Target, a MarR family transcriptional regulator from Pseudomonadota: MNFTQIRQTMTDDAWEIVSALTQAPSLTLHSVAYICDMNEYATRFILEQMALTGIASEAGGNWSLTRGFRASAR

Starting binder, an 82-residue minibinder: SEIEAAIAAIEAAEREVERIFERKLKRYSRAQRRLVALFRERGGDDEELQQEAEELTRAFVRDMRELKEELDELRARREALQ

Here is the predicted structure of the unmutated complex.
Amino acid sequence: MNFTQIRQTMTDDAWEIVSALTQAPSLTLHSVAYICDMNEYATRFILEQMALTGIASEAGGNWSLTRGFRASAR
Amino acid sequence: SEIEAAIAAIEAAEREVERIFERKLKRYSRAQRRLVALFRERGGDDEELQQEAEELTRAFVRDMRELKEELDELRARREALQ
């Protein structure tokens, strides 16, 4: 599945998380949830979907957008 | 030839796994919308909803990891024949 198809499945909440992750090199789960005014459990569910689809990745509790996703956005 | 037929069969299996992957992504996206809406309506301290969210996350990760592993294996088999 390519990023065009993946983008078509993204929710408005997922796009808010992308916006938050665009504004910093990386963010913790807590910070993403706070910035997006979203429950941490719901935020984690969305981030895990983003990780499996190659949009975001997690390292040591810090989430960031993948290089591949950033390239596909321009 | 038998090799060409094997490659075609693997490619068909790859397309089927990709179709299943896409269908599950759509299903979990609907679950995302529902979950976010429920937390906004009920509040973030609803323990039953927290447990549901954790179960959905674990199920999603397991489902998609298995599909990704299957797809990676099929692609490796096809590459070995080409």
């Amino acid at each position: 599945m390519n990023f065009t198809q993946i983008r078509q499945t993204m929710t408005d909440d997922a796009w808010e998380i992308v916006s938050a992750l665009t504004q910093a090199p990386s963010l913790t789960l807590h910070s993403v949830a706070y910035i997006c005014d979203m429950n941490e459990y719901a935020t984690r569910f969305i981030l895990e979907q983003m990780a499996l689809t190659g949009i975001a990745s997690e390292a040591g509790g810090n989430w960031s957008l993948t290089r591949g996703f950033r390239a596909s956005a321009r | 030839s038998e090799i060409e037929a094997a490659i075609a069969a693997i490619e068909a299996a790859e397309r089927e796994v990709e179709r299943i992957f896409e269908r599950k992504l759509k299903r979990y996206s609907r679950a995302q919308r529902r979950l976010v809406a429920l937390f906004r309506e009920r509040g973030g301290d609803d323990e039953e909803l927290q447990q549901e969210a954790e179960e959905l996350t674990r199920a999603f990760v397991r489902d998609m990891r298995e599909l990704k592993e299957e797809l990676d294996e099929l692609r490796a088999r096809r590459e070995a024949l080409q």

The site centres on a target helix bearing Y41, A42, F45, I46, E48, Q49, L52 and T53. Beside it lie the target's loop residues D37, M38 and N39 and an N-terminal stretch that includes M1, T9, T11 and D13. The binder lays two helices, joined by a short loop, across this surface. All structures and outcomes described here are computed rather than measured. Each variant is made from the working design, the best so far, and compared with it.

K68V changes a lysine in the binder's second helix that has no steady contact with the target. When this swap is introduced, the complex is predicted to be far weaker. No reliable binding pose emerges, and the contacts do not explain the loss. K68 stays.

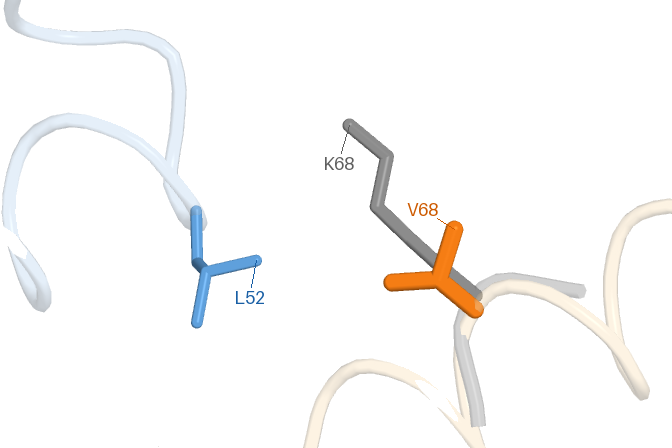
Binder swap K68V is shown with target L52, with the old side chain in gray, the new one in orange and the target in blue. In every panel, a dashed line is a polar contact in that particular model; some don't hold up in repeat predictions, and the text doesn't count them.

R33T replaces a first-helix arginine that rests against target T11. Once it is introduced, the modelled interaction strengthens, and this variant becomes the working design. The threonine only grazes target T11 and D13, and binder R40 loses its salt bridge to target D13. No added contact accounts for the gain, though a short side chain may be easier to accommodate here than a long, flexible one.

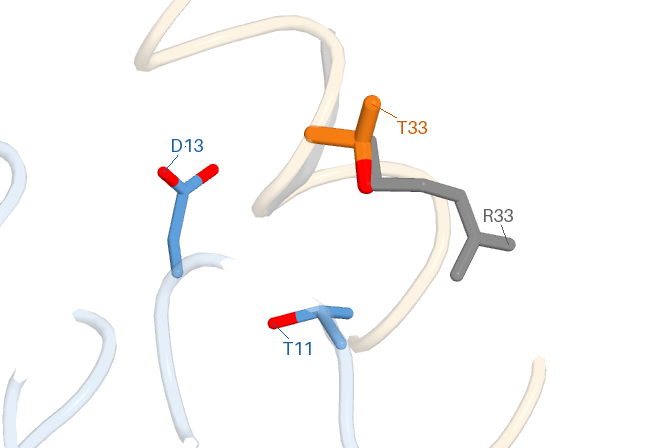
Binder swap R33T is shown with target T11 and D13.

Q32M+T57W alters both helices. Binder Q32 hydrogen-bonds to target T11 and Q49 while lying against T11, F45 and I46, and binder T57 touches target E48. Grafting the pair onto the working design greatly loosens its predicted grip, leaving no dependable pose. Methionine cannot reproduce glutamine's hydrogen bonds, and tryptophan may be too large, but this variant cannot separate the two effects. Neither swap is kept.

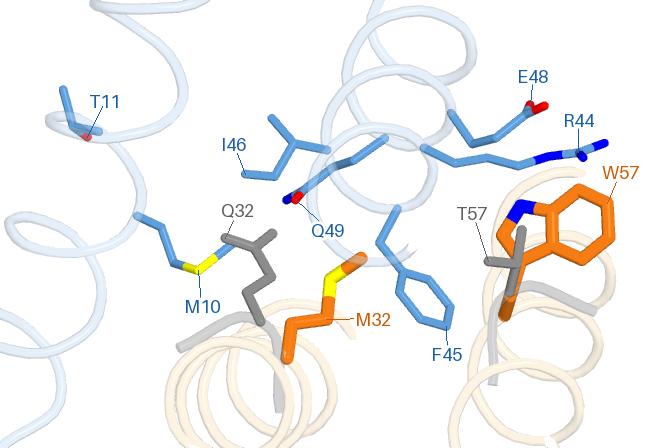
Binder swaps Q32M+T57W are shown with target residues including T11, F45, I46, E48 and Q49.

S29N+V61Y changes a first-helix serine that hydrogen-bonds to target Q49 and the backbone of target T9, along with a second-helix valine that touches target L52. One would expect this variant to bind far more weakly than the working design, which stands. Its placement on the target is uncertain. Both swaps add bulk, so crowding at either position is plausible, as is disruption of the serine's bonds.

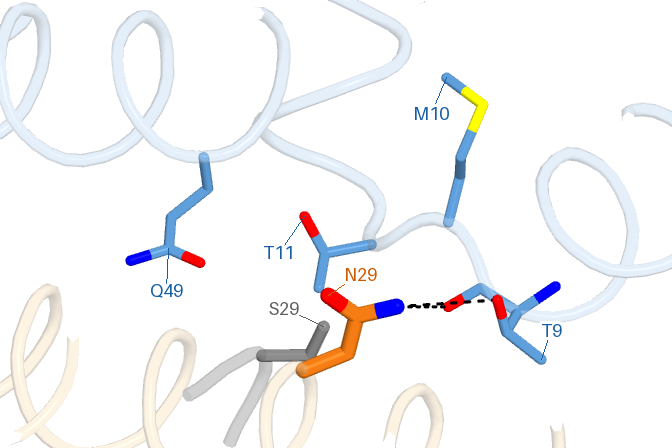
Binder swap S29N is shown with target T9, M10, T11 and Q49.

R15E+L25Q falls within the first helix, where binder R15 has no steady target contact and L25 nestles among target M1, Q49 and T53. Computationally, this binder compares very unfavorably with the working design and is set aside. Binder E15 also stays clear of the target, while Q25 only brushes target T9, Q49 and T53. Lost leucine packing is the likelier cause, although the charge reversal could contribute.

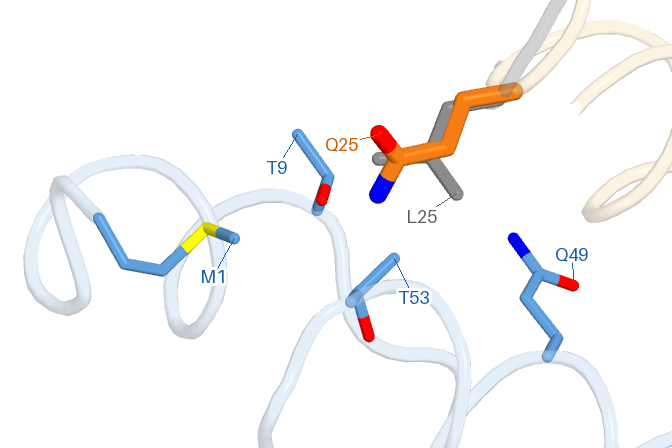
Binder swap L25Q is shown with target M1, T9, Q49 and T53.

L25M+T57V changes that same leucine and the second-helix threonine beside target E48. Introduce the pair and what you get is a steep decline in predicted binding, so both original residues remain. There is no trustworthy pose to inspect. The swaps look mild, but methionine gives up leucine's branched shape and valine removes threonine's hydroxyl, and either difference might matter.

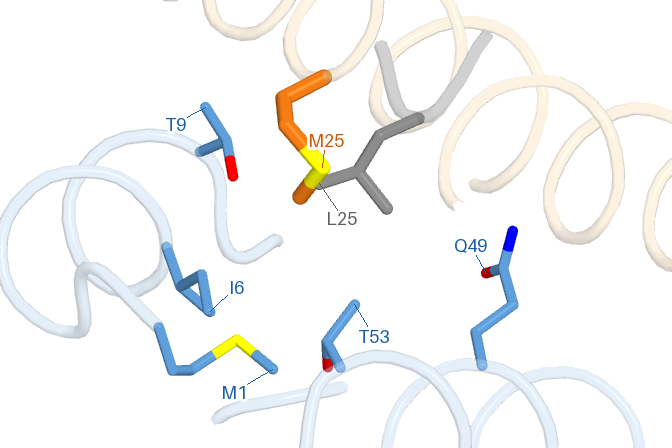
Binder swap L25M is shown with target M1, I6, T9, Q49 and T53.

Q32F puts an aromatic ring in place of the binder glutamine that bridges target T11 and Q49 next to F45 and I46. When it is introduced, the modelled complex is much weaker and has no well-defined arrangement. The hydrophobic neighbours might seem to invite a ring, but phenylalanine is bulkier and cannot satisfy either polar partner. The position probably needs hydrogen bonding as well as packing, and Q32 is retained.

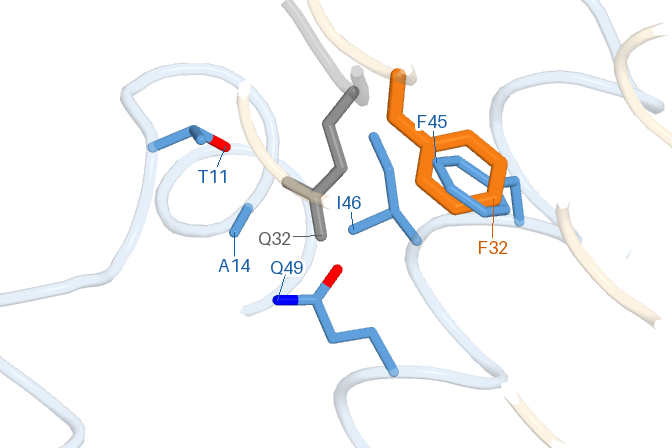
Binder swap Q32F is laid onto the earlier design's pose, with target T11, A14, F45, I46 and Q49.

T57W, now alone, replaces the binder threonine that lies against target E48. Once it is introduced, the predicted interaction weakens sharply, and the binder cannot be placed with confidence. The large indole probably lacks room against the target helix, so T57 stays. This swap would be enough to account for the Q32M+T57W result, which leaves the effect of Q32M unknown.

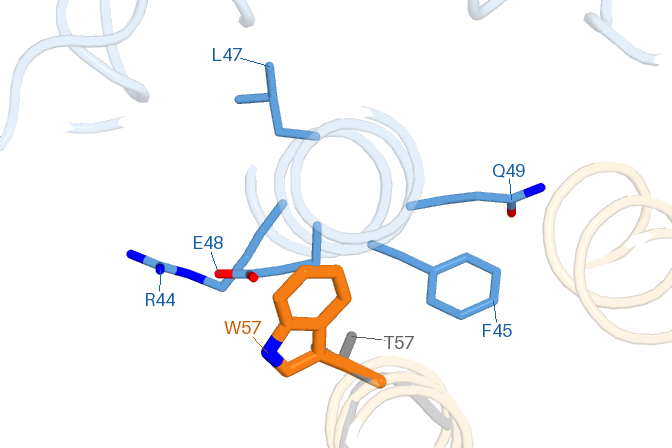
Binder swap T57W is laid onto the earlier design's pose, with target R44, F45, L47, E48 and Q49.

A31T+F39M changes two first-helix residues, an alanine against target F45 and a phenylalanine against target N39, Y41 and A42. Grafting them onto the working design severely loosens its computed grip, and neither is carried forward. With no credible pose, the cause is open. Threonine's branched side chain could crowd target F45, or methionine could be a poor substitute for a flat ring.

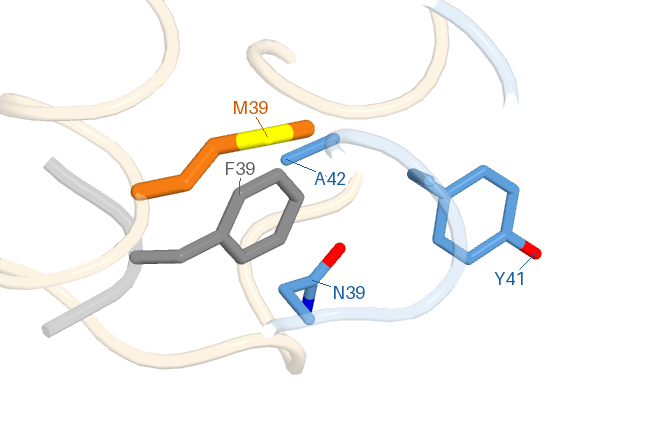
Binder swap F39M is shown with target N39, Y41 and A42.

V36A trims a first-helix valine that contacts target D13 and M38. One would expect this variant to bind much less tightly than the working design, and it finds no convincing position on the target. The valine's two methyl groups probably fill space between these target residues that alanine would leave empty. V36 remains.

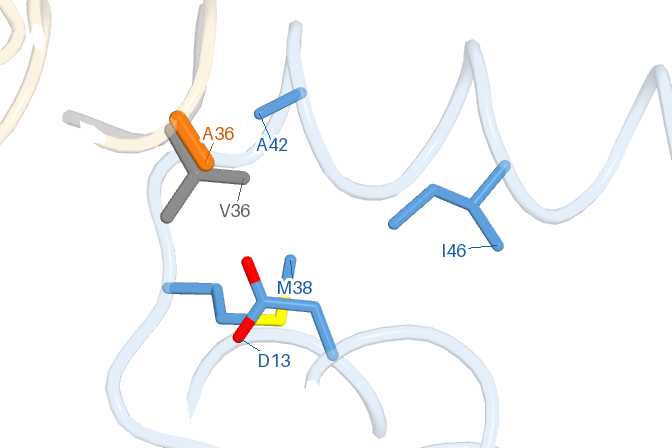
Binder swap V36A is shown with target D13, M38, A42 and I46.

E22L+G44D replaces a first-helix glutamate that touches target M1 and a loop glycine whose backbone hydrogen-bonds to target N39. Computationally, this binder compares favorably with the working design and takes its place. Binder L22 still meets target M1, while D44 keeps the backbone bond and adds a side-chain hydrogen bond to target N39. Elsewhere, binder Q32 settles against target Q49, and binder R40 bonds to the backbone of target D37. In exchange, target Q49 loses its packing with binder L25 and its bond to S29, and binder V61 leaves target L52. Leucine may suit the nonpolar methionine better, and aspartate may anchor the loop, but neither swap can be credited alone.

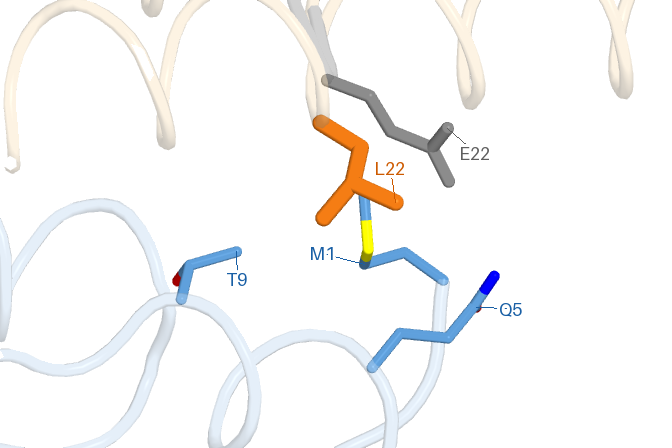
Binder swap E22L is shown with target M1, Q5 and T9.

T33Q+F39Y changes the binder threonine that skims target T11 and D13 and the phenylalanine beside target N39, Y41 and A42. Introduce both and the result is a large drop in predicted binding, with no reliable pose. Either the longer side chain at binder position 33 or the new hydroxyl at 39 could be responsible. The working design is unchanged.

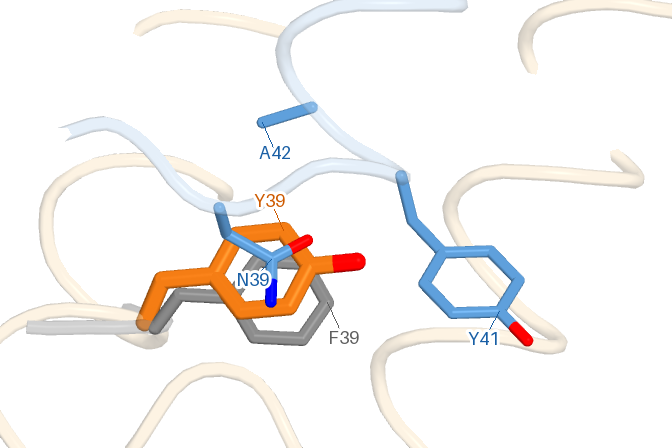
Binder swap F39Y is laid onto the earlier design's pose, with target N39, Y41 and A42.

E18D+L22F alters two first-helix neighbours of target M1, which the glutamate touches lightly and the leucine more fully. When the pair is introduced, predicted binding is about the same, so the working design stands. Binder D18 has no steady contact, and F22 lies against target Q5 and T9 instead of M1. Binder F21 picks up target L52, while binder F60 loses target E48. This edge of the site seems to accept different packing arrangements, though the two swaps could also offset each other.

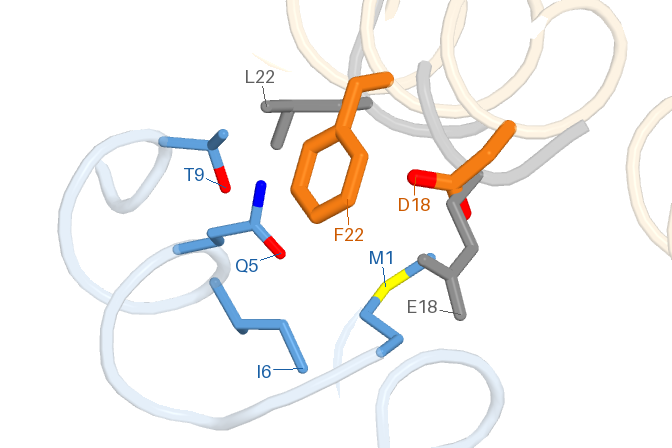
Binder swaps E18D+L22F are shown with target M1, Q5, I6 and T9.

F39Y, by itself, adds a hydroxyl to the binder ring that contacts target N39, Y41 and A42. Once it is introduced, the modelled interaction weakens greatly. The tyrosine still meets target N39 and A42 but loses Y41, and binder R40 trades its bond to the backbone of target D37 for a salt bridge with D13. The hydroxyl probably displaces the ring from its aromatic partner, a loss the salt bridge does not appear to repay. This swap alone could explain the T33Q+F39Y result, and F39 stays.

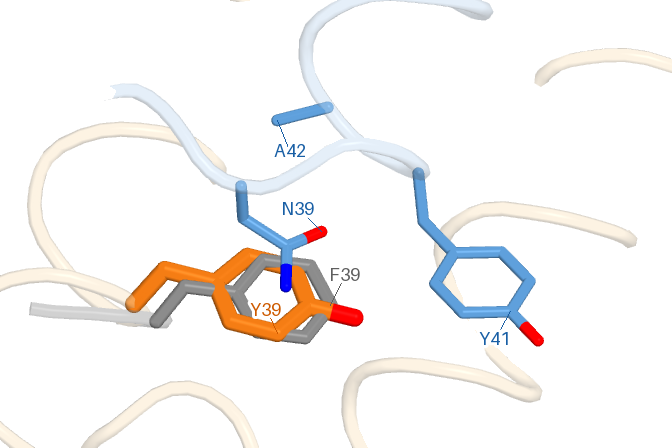
Binder swap F39Y is shown with target N39, Y41 and A42.

Y28G removes a first-helix side chain that leans on target F45. Grafting it onto the working design improves the predicted grip, and the swap is kept. The glycine makes only glancing contact with target F45 and Q49. However, binder L25 regains its packing with target Q49 and adds a backbone hydrogen bond to it, and binder S29 recovers its own bond to that residue. Some packing is lost, between binder K26, Q32 and L35 and target T9, Q49 and A42, respectively. Glycine usually costs helix stability, but removing the bulky ring may let this helix seat better around target Q49.

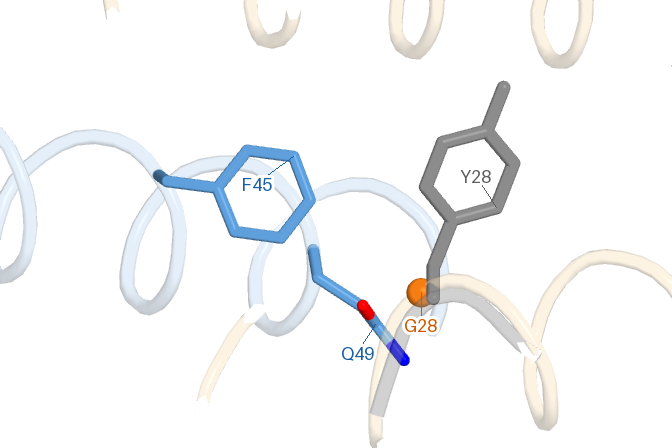
Binder swap Y28G is shown with target F45 and Q49.

L25D replaces the binder leucine that sits among target M1, Q49 and T53 and now bonds to Q49 through its backbone. One would expect this variant to bind far more weakly than the working design, and no dependable pose is found. A short, charged aspartate would probably give up the packing and be costly to bury. L25 is retained.

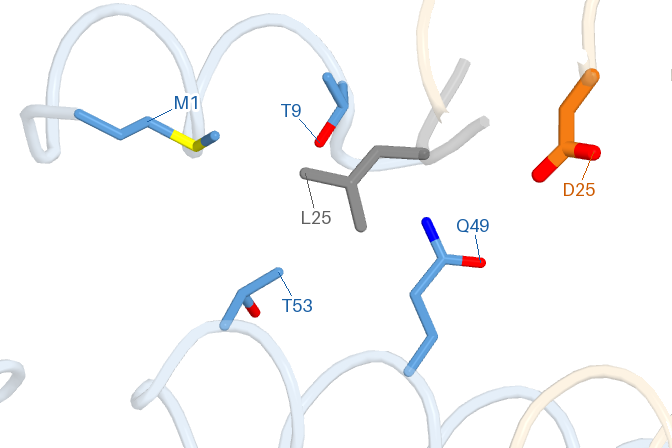
Binder swap L25D is laid onto the earlier design's pose, with target M1, T9, Q49 and T53.

The best design overall carries E22L+Y28G+R33T+G44D. It is predicted to bind far better than the starting binder, and its interface is modelled with confidence.

Final sequence: SEIEAAIAAIEAAEREVERIFLRKLKRGSRAQTRLVALFRERGDDDEELQQEAEELTRAFVRDMRELKEELDELRARREALQ

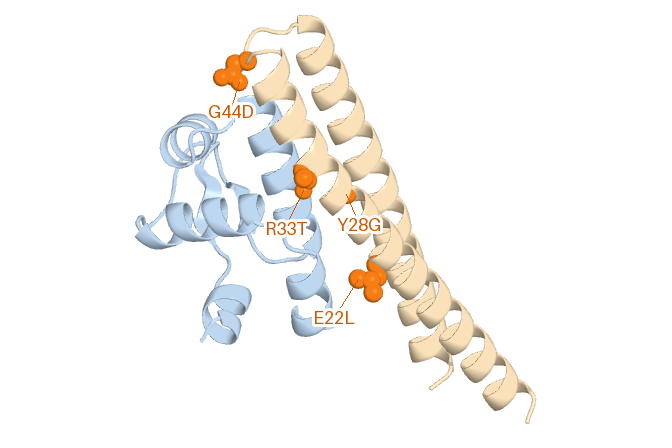
The whole final complex is shown with the target in pale blue, the binder in pale orange and the side chains that differ from the start as orange spheres.

The predictions favor a binder that surrounds target Q49 with hydrogen-bond partners and covers target F45 with nonpolar surface. Binder S29, Q32 and the backbone of L25 supply the bonds, with S29 and Q32 also reaching target T9 and T11. Binder A31, Q32, L35, L56, T57 and F60 enclose the target's F45 ring, and binder F60 and M64 cover target L52, although several of these positions were never varied. Single swaps give the clearest support to leucine at binder position 25, glutamine at 32, valine at 36 and phenylalanine at 39, where the ring meets target Y41.

The predictions also favor small residues in places, with glycine at binder position 28 and threonine at 33 and 57. Leucine at 22 and aspartate at 44 are favored as a pair. They argue against a negative charge at 25, an aromatic ring at 32, trimming 36 to alanine, a ring hydroxyl at 39 and tryptophan's bulk at 57. Binder K68 is also worth keeping, since valine there is predicted to be very costly even though the lysine makes no steady contact with the target.